# Reshaping a minibinder against a UPF0102 protein

The binder in this tutorial covers a patch of β-strands and neighbouring loops on the UPF0102 protein NAG76_16265 from Paenibacillaceae. The patch offers exposed hydrophobic side chains, along with polar side chains and backbone groups that can form hydrogen bonds.

Target sequence: MTLNRKQLGAEGEERASLYLQEQGYIIVQRNWRCSSGEIDIIASKDNQLVFVEVRTRTVYAQGAGVNRYGSVLEAITPRKQMQLRRLAEIYLYQSKLRNISLSFDVVLVERSGEHYTLNHIKHAF

Starting design, a helical minibinder of 71 residues: NNNESSESSRKAYQKMPLDFFVALINYKSKGGDEEARKELIKVLKELLKKYKDHISPANRKYFEKLLKDLQ

Folding the sequences together gives this model.
């Protein structure tokens, strides 16, 4: 079976959702959209609302298996970070939520052959 | 209209996790107020009964413990 780029991204998001649920998060909404953009996953745990950006990529054999958390965070530019914070404000307003503890997280989904590895970076920005 | 009825059912299902979060925050912000407690219990029971197949094992365990502690 051949996966295109859209199918790979959708598989990554589904795996991120399942992973978060296994870690005790409640998935509040997926692919929330407004005129200003989209949030991949909105989840909650304890009293905290968590806005999650999912990044899916294929990892080729590079010999080292290098952890690239820093490179993932650099790819989420200051402009993207500000956009996600603004989207979260719109979501909170529409949901009539105030004074809520927030977190902006990244879930990195890496495919290597037929295996997936997930890394959850809490409070990524 | 039949389309609106079907769409309303799907929207109500998708809204339950937010309803839970709102009920939980309201309960905690009001210091365990009786009406807020009853509303949280109601939402938990609906989640556990009506949406059983959509709840992960970890979330089910959490909801069950919370419901037990509230009663």
């Amino acid at each position: 079976m051949t996966l295109n780029r859209k199918q790979l991204g959708a598989e990554g998001e589904e795996r991120a959702s399942l992973y978060l649920q296994e870690q005790g998060y409640i998935i509040v909404q997926r692919n929330w959209r407004c005129s200003s953009g989209e949030i991949d996953i909105i989840a909650s745990k304890d009293n905290q609302l968590v806005f999650v950006e999912v990044r899916t990529r294929t990892v080729y054999a590079q010999g080292a298996g290098v952890n690239r958390y820093g490179s993932v965070l650099e790819a989420i530019t200051p402009r993207k970070q500000m956009q996600l914070r603004r989207l979260a404000e719109i979501y909170l307003y529409q949901s009539k939520l105030r004074n809520i503890s927030l977190s902006f997280d990244v879930v990195l989904v890496e495919r290597s052959g037929e295996h997936y590895t997930l890394n959850h970076i809490k409070h990524a920005f | 209209n039949n389309n609106e009825s079907s769409e309303s059912s799907r929207k109500a299902y998708q809204k339950m996790p937010l309803d839970f979060f709102v009920a939980l925050i309201n309960y905690k912000s009001k210091g365990g107020d009786e009406e807020a407690r009853k509303e949280l219990i109601k939402v938990l029971k609906e989640l556990l009964k009506k949406y059983k197949d959509h709840i992960s094992p970890a979330n089910r365990k959490y909801f069950e413990k919370l419901l037990k502690d509230l009663q």

The binder's first helix supplies most of the starting interface. Its Pro17 and Leu18 rest on target Val28, Phe20 lies against target Ile26, and Phe21 nestles among target Ser44, Asn47, Gln48, Leu49, Leu97 and Ile100. Further along, Ile25 and Lys28 meet target Asn47. From the binder's third helix, Asn59, Tyr62 and Phe63 gather around target Ile26.

Each variant is compared with the parent, meaning the best design so far. All structures and outcomes here are computed predictions, and none comes from an experiment.

## 1. Gln14Tyr

Gln14Tyr comes out far behind in the prediction. The parent's glutamine, on the first helix, only grazes target Val28, and with tyrosine there the binder has no reliable placement. The larger ring may be hard to accommodate in this setting. The parent stays.

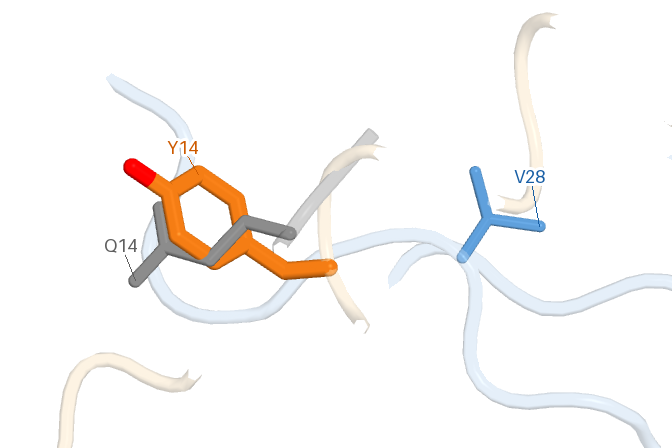
Gln14Tyr overlaid on the parent's pose near target Val28, with the old side chain in gray, the new one in orange and the target in blue. Only one of the repeated predictions is pictured each time, with dashes for its possible hydrogen bonds; only those that persist from model to model count as bonds in the text.

## 2. Ile25Gln

With Ile25Gln, the modelled interaction gets weaker. Isoleucine leans on target Asn47, whereas glutamine lies against target Ile100, and binder Phe21 also loses its contact with Asn47. Exchanging a branched hydrocarbon for a flexible amide seems to loosen the fit at this loop in this parent. The mutation is dropped.

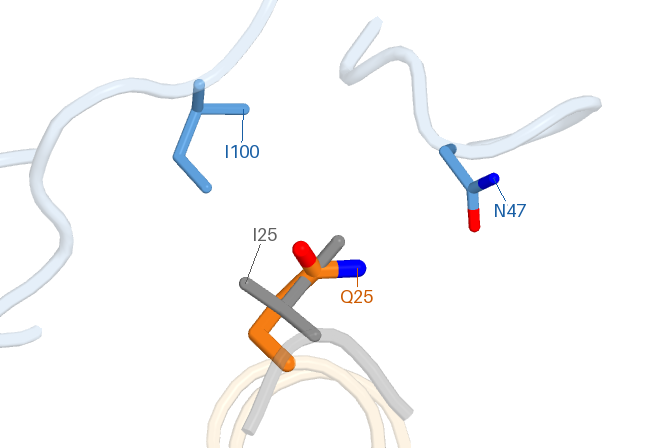
Ile25Gln with target Asn47 and Ile100.

## 3. Pro17Met, Val22Gln and Lys50Arg

The combination of Pro17Met, Val22Gln and Lys50Arg ranks far worse. In the parent, Pro17 sits on target Val28, Val22 brushes target Leu97, and Lys50, on the second helix, makes no lasting target contact. The variant's pose is uncertain. The two changes facing hydrophobic target residues are the likelier causes, but neither is isolated here. None is kept.

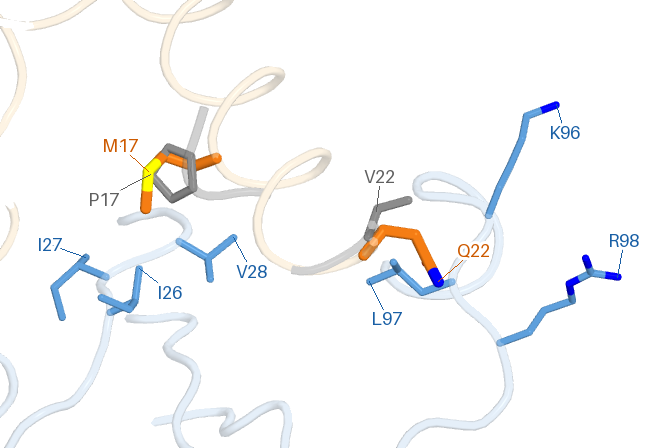
Pro17Met and Val22Gln with target Ile26, Ile27, Val28, Lys96, Leu97 and Arg98.

## 4. Pro17Asp

Computed binding goes down sharply with Pro17Asp. Proline's nonpolar ring covers target Val28, while the aspartate variant finds no convincing position on the target. A plausible reason is the cost of stripping water from a charged carboxylate beside a hydrophobic side chain. The parent keeps its proline.

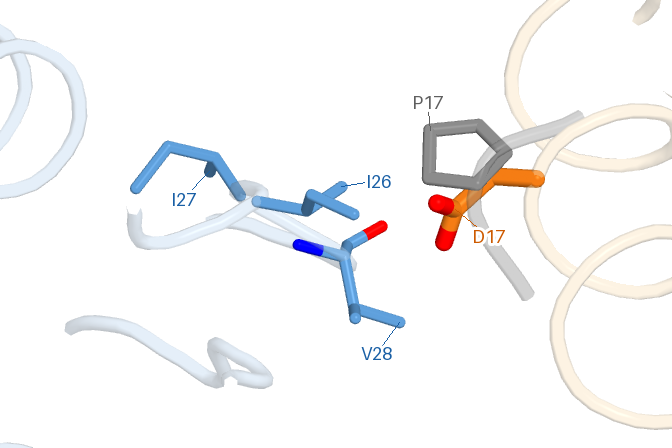
Pro17Asp overlaid on the parent's pose, beside target Ile26, Ile27 and Val28.

## 5. Ser56Asn, Asn59Val and Phe63Glu

Together, Ser56Asn, Asn59Val and Phe63Glu make the modelled interaction much weaker. The parent's Ser56, in a loop, lightly touches target Gln21. Its Asn59 hydrogen-bonds to the backbone of target Tyr25 and joins Phe63 against target Ile26.

The variant cannot be placed with confidence. Valine has no side-chain group for that hydrogen bond, and glutamate puts a charge where an aromatic ring meets a hydrocarbon. Either could hurt, though the three effects cannot be separated. All are discarded.

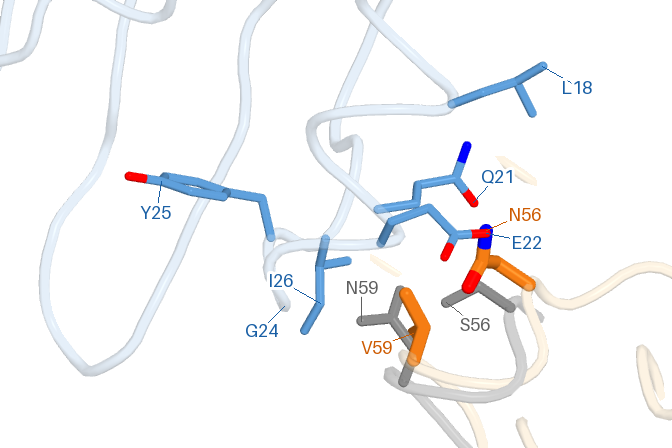
Asn59Val and Ser56Asn overlaid on the parent's pose, near target Gln21, Gly24, Tyr25 and Ile26.

## 6. Leu18Gln

Leu18Gln ranks far below the parent and is set aside. The binder's leucine makes a hydrophobic contact with target Val28, and no dependable complex emerges with glutamine. The polar amide is probably a poor substitute for leucine's shape and nonpolar surface.

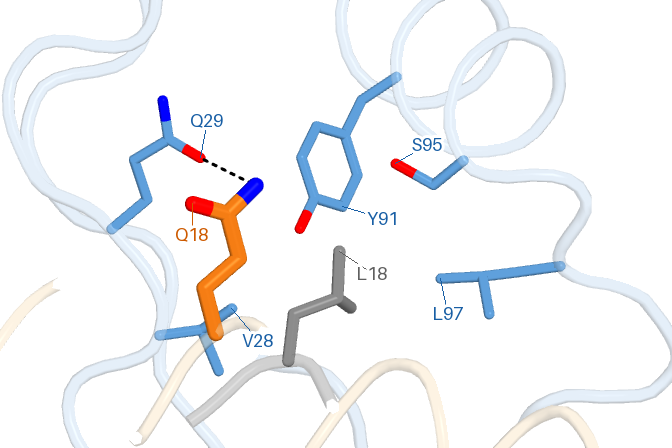
Leu18Gln with target Val28, Gln29, Tyr91, Ser95 and Leu97.

## 7. Leu18Tyr

Leu18Tyr sends computed binding far down. Leucine's fit against target Val28 again gives way to an uncertain pose. Tyrosine has ample nonpolar surface, so its bulk, its flat ring or its hydroxyl may be the obstacle. Leucine remains.

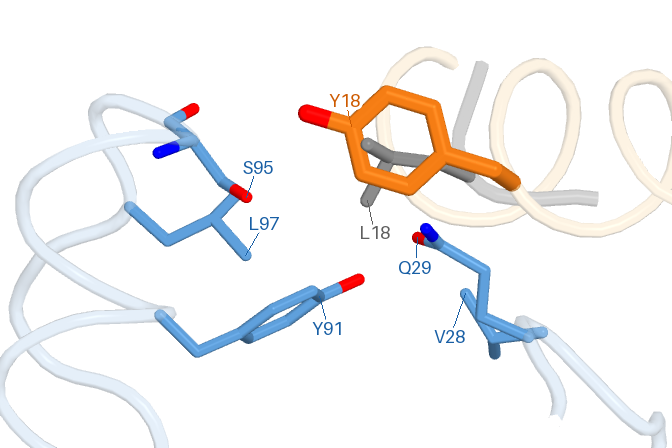
Leu18Tyr with target Val28, Gln29, Tyr91, Ser95 and Leu97.

## 8. Leu18Phe

The Leu18Phe variant falls far behind in the prediction and is not kept. It also lacks a settled position on the target. Phenylalanine has no hydroxyl, so polarity alone cannot explain this series. Taken together, the three replacements suggest that the space beside target Val28 suits leucine's size and branched shape.

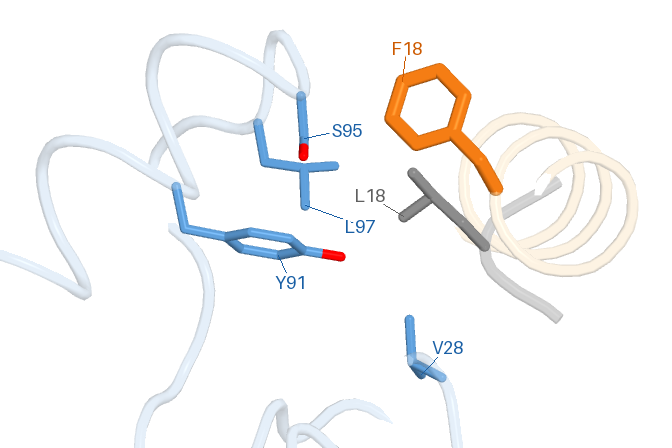
Leu18Phe overlaid on the parent's pose, among target Val28, Tyr91, Ser95 and Leu97.

## 9. Val22Ile

Val22Ile comes out ahead in the prediction. Valine scarcely reaches target Leu97, but isoleucine, larger by a methylene group, rests against it. Binder Pro17 also gains contact with target Ile26. The extra carbon probably fills a small gap while preserving the position's branched, hydrophobic character. This variant becomes the parent.

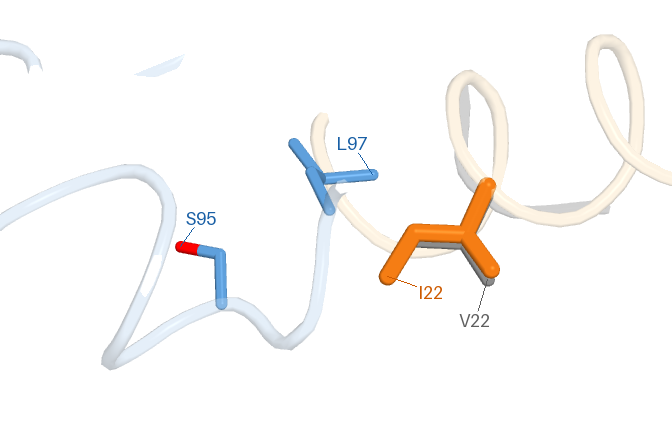
Val22Ile with target Ser95 and Leu97.

## 10. Asn1Ser

Asn1Ser leaves the ranking essentially unchanged. Neither side chain makes a persistent target contact from the binder's amino terminus, which is consistent with a neutral exchange. The parent retains Asn1.

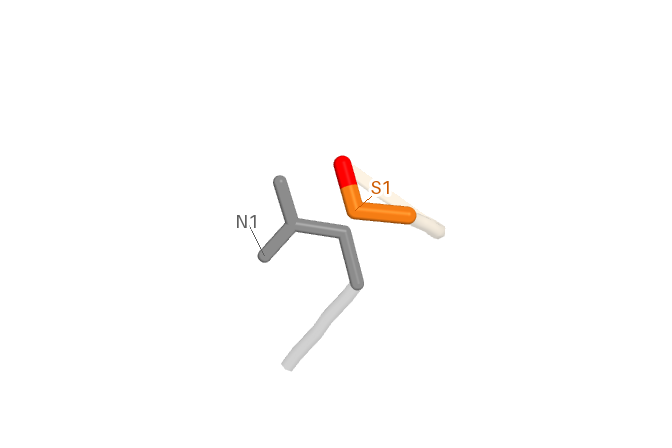
Asn1Ser, with no target residue close enough to be drawn.

## 11. Gln14Tyr, Leu24Lys and Ile25Gln

A variant carrying Gln14Tyr, Leu24Lys and Ile25Gln ranks far worse. In the current parent, Gln14 skims target Val28, Leu24 lies against target Asp46, and Ile25 contacts target Asn47 and Ile100. Lysine could in principle pair with the aspartate, but there is no trustworthy pose to support that idea. The loss cannot be assigned to any one mutation, and all three are dropped.

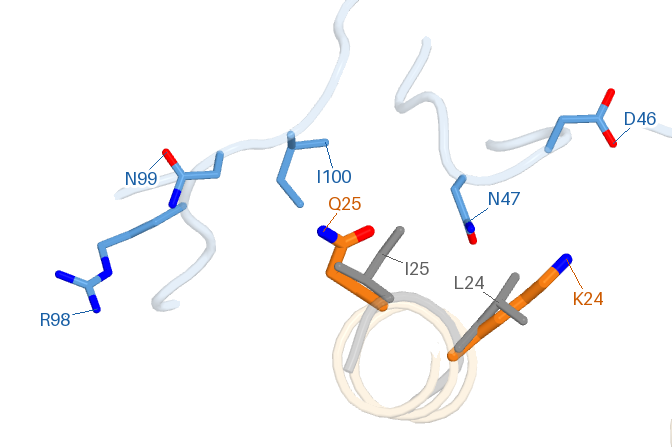
Ile25Gln and Leu24Lys with target Asp46, Asn47, Arg98, Asn99 and Ile100.

## 12. Gln14Tyr on the Ile22 parent

When Gln14Tyr alone is added to this parent, the modelled interaction gets much weaker. As in variant 1, glutamine's faint contact with target Val28 is exchanged for an unresolved placement. Binder Ile22 is evidently not enough to make the tyrosine acceptable, and the parent stands.

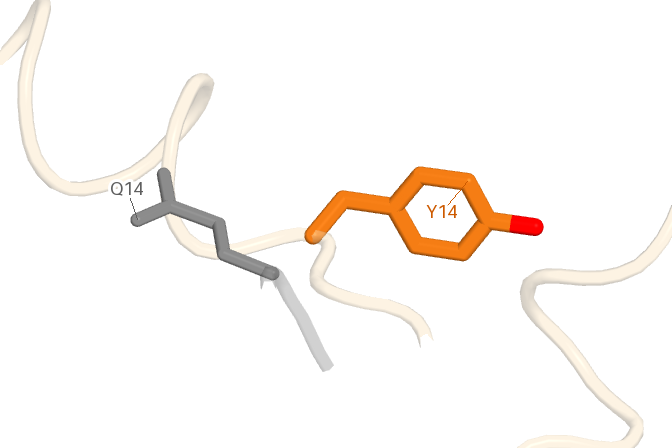
Gln14Tyr overlaid on the parent's pose, with no target residue near enough to be drawn.

## 13. Ile25Gln on the Ile22 parent

Ile25Gln by itself lands far behind in the prediction. Glutamine keeps isoleucine's contact with target Ile100 and forms a hydrogen bond to target Asn47. However, binder Pro17 loses its packing against target Ile26, as does binder Phe21 against target Asn47. The new bond apparently fails to repay those losses, which illustrates why the whole interface deserves inspection. The mutation is not carried forward.

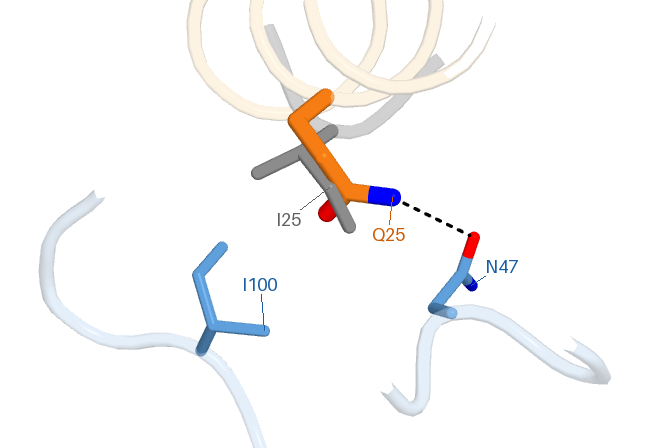
Ile25Gln beside target Asn47 and Ile100.

## 14. Gln14Tyr, Pro17Gly and Ile25Gln

With Gln14Tyr, Pro17Gly and Ile25Gln combined, computed binding goes up. Where Gln14 only grazes target Val28, Tyr14 lies across target Ile27, Val28 and Arg30. Gly17 gives up proline's packing and just skims target Ile26, Ile27 and Val28. Gln25 rests against target Asn47 and hydrogen-bonds to it, without isoleucine's contact with target Ile100.

Other contacts shift too. Binder Arg10 gains a salt bridge with target Glu14, although it also approaches the like charge of target Arg30. Binder Lys28 recovers the starting design's hydrogen bond to target Asn47, while binder Asn59 and Tyr62 come away from target Ile26.

Gln14Tyr and Ile25Gln each rank far worse alone on this same parent, so their effects depend on context. Removing the proline ring may let the helix settle differently and make room for tyrosine, but no variant isolates Pro17Gly. All three mutations join Ile22 in the new parent.

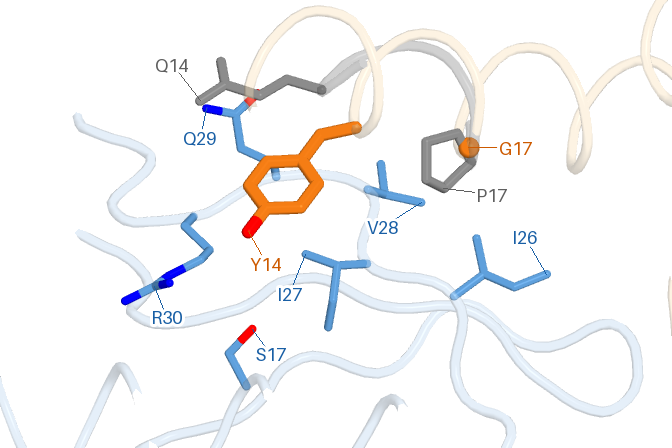
Gln14Tyr and Pro17Gly, with the old binder overlaid on the new pose, near target Ile26, Ile27, Val28 and Arg30.

## 15. Ala58Val

Ala58Val ranks better and is carried into the parent. From the binder's third helix, alanine makes only glancing contact with target Gln21, Glu22 and Gly24, and valine merely brushes the latter two. These contacts do not explain the gain.

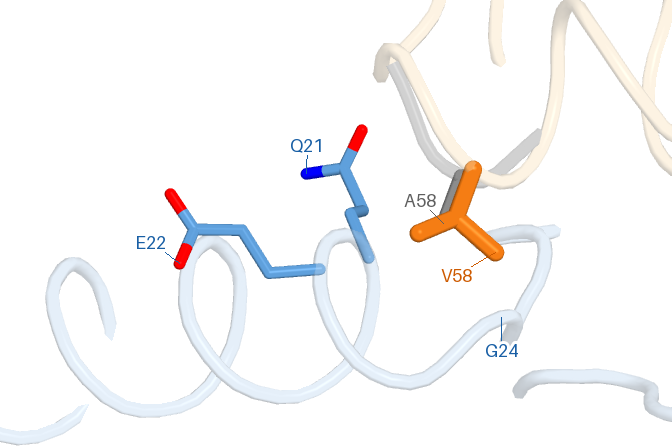
Ala58Val with target Gln21, Glu22 and Gly24.

## 16. Lys50Arg

Computed binding holds about level with Lys50Arg. Both side chains are positively charged, and neither engages the target steadily from the second helix. The parent keeps lysine.

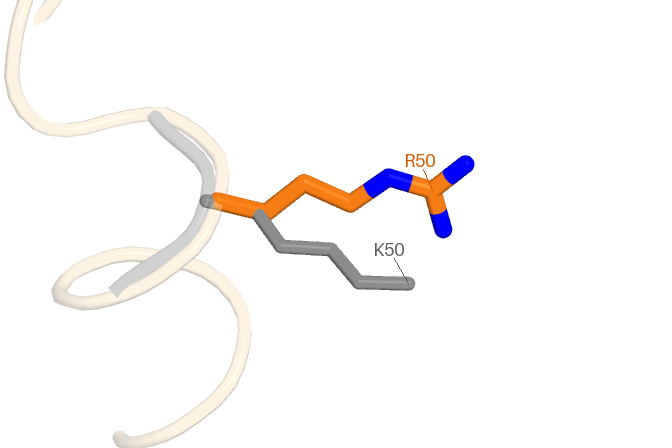
Lys50Arg, with no target residue close enough to appear.

## 17. Asn59Arg

Asn59Arg makes the modelled interaction far weaker. The binder's asparagine sits against target Gly24 and hydrogen-bonds to the backbone of target Tyr25, whereas the arginine variant has no well-defined pose. Arginine can donate hydrogen bonds too, but it is probably too long for such a close approach to the backbone. The parent is unchanged.

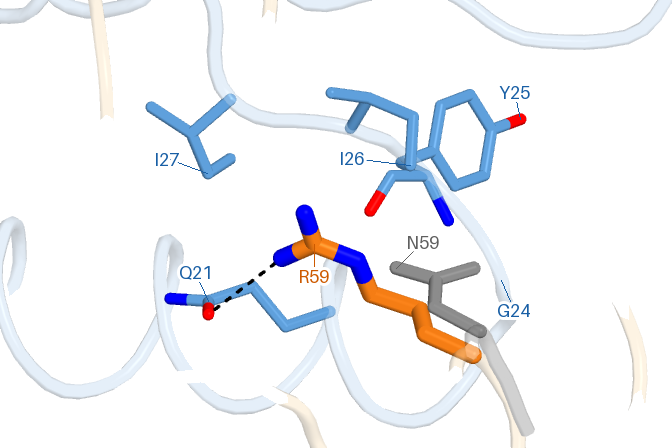
Asn59Arg with target Gln21, Gly24, Tyr25, Ile26 and Ile27.

## The resulting design

The best design overall is variant 15, which carries Gln14Tyr, Pro17Gly, Val22Ile, Ile25Gln and Ala58Val. It ranks far better than the starting design, and its interface is predicted with confidence.

Final sequence: NNNESSESSRKAYYKMGLDFFIALQNYKSKGGDEEARKELIKVLKELLKKYKDHISPVNRKYFEKLLKDLQ

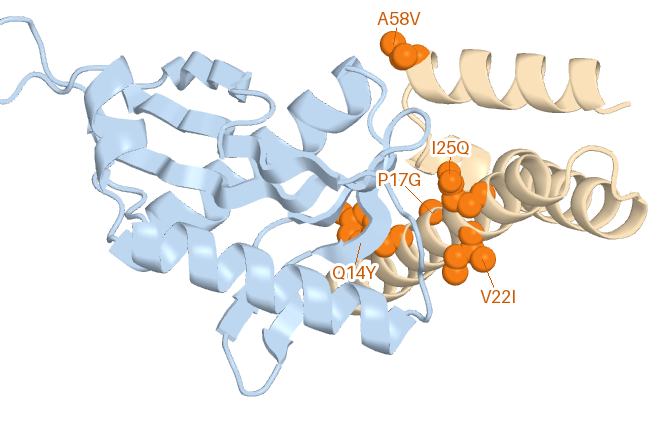
The whole final complex, with the target in pale blue, the binder in pale orange and the side chains that differ from the start as orange spheres.

## What this target wants from a binder

The predictions favor a closely fitted hydrophobic centre. Binder Leu18 suits target Val28, and isoleucine at binder position 22 reaches target Leu97 better than valine does. Binder Phe20 and Phe63 cover target Ile26, while Phe21 fills the site around target Leu49, Leu97 and Ile100. The case for these aromatic residues rests on their contacts, since none is mutated alone.

Around that centre, the favored design uses small polar residues to reach the target backbone, with Ser56 bonding to target Gln21 and Asn59 to target Tyr25. Longer, positively charged residues reach side chains, with Arg10 meeting target Glu14 and Lys28 meeting target Asn47. Binder Tyr14 extends the packing to target Ile27 and Arg30, but among these variants it is favored only alongside Gly17 and Gln25. Val58 is preferred for reasons the contacts leave open.

The predictions argue against aspartate at binder position 17, glutamine or an aromatic ring at 18, arginine at 59, and either Tyr14 or Gln25 introduced alone. Conservative exchanges away from the interface make little difference. At the interface, the predictions favor side chains that match the target in shape as well as polarity, judged together with their neighbours.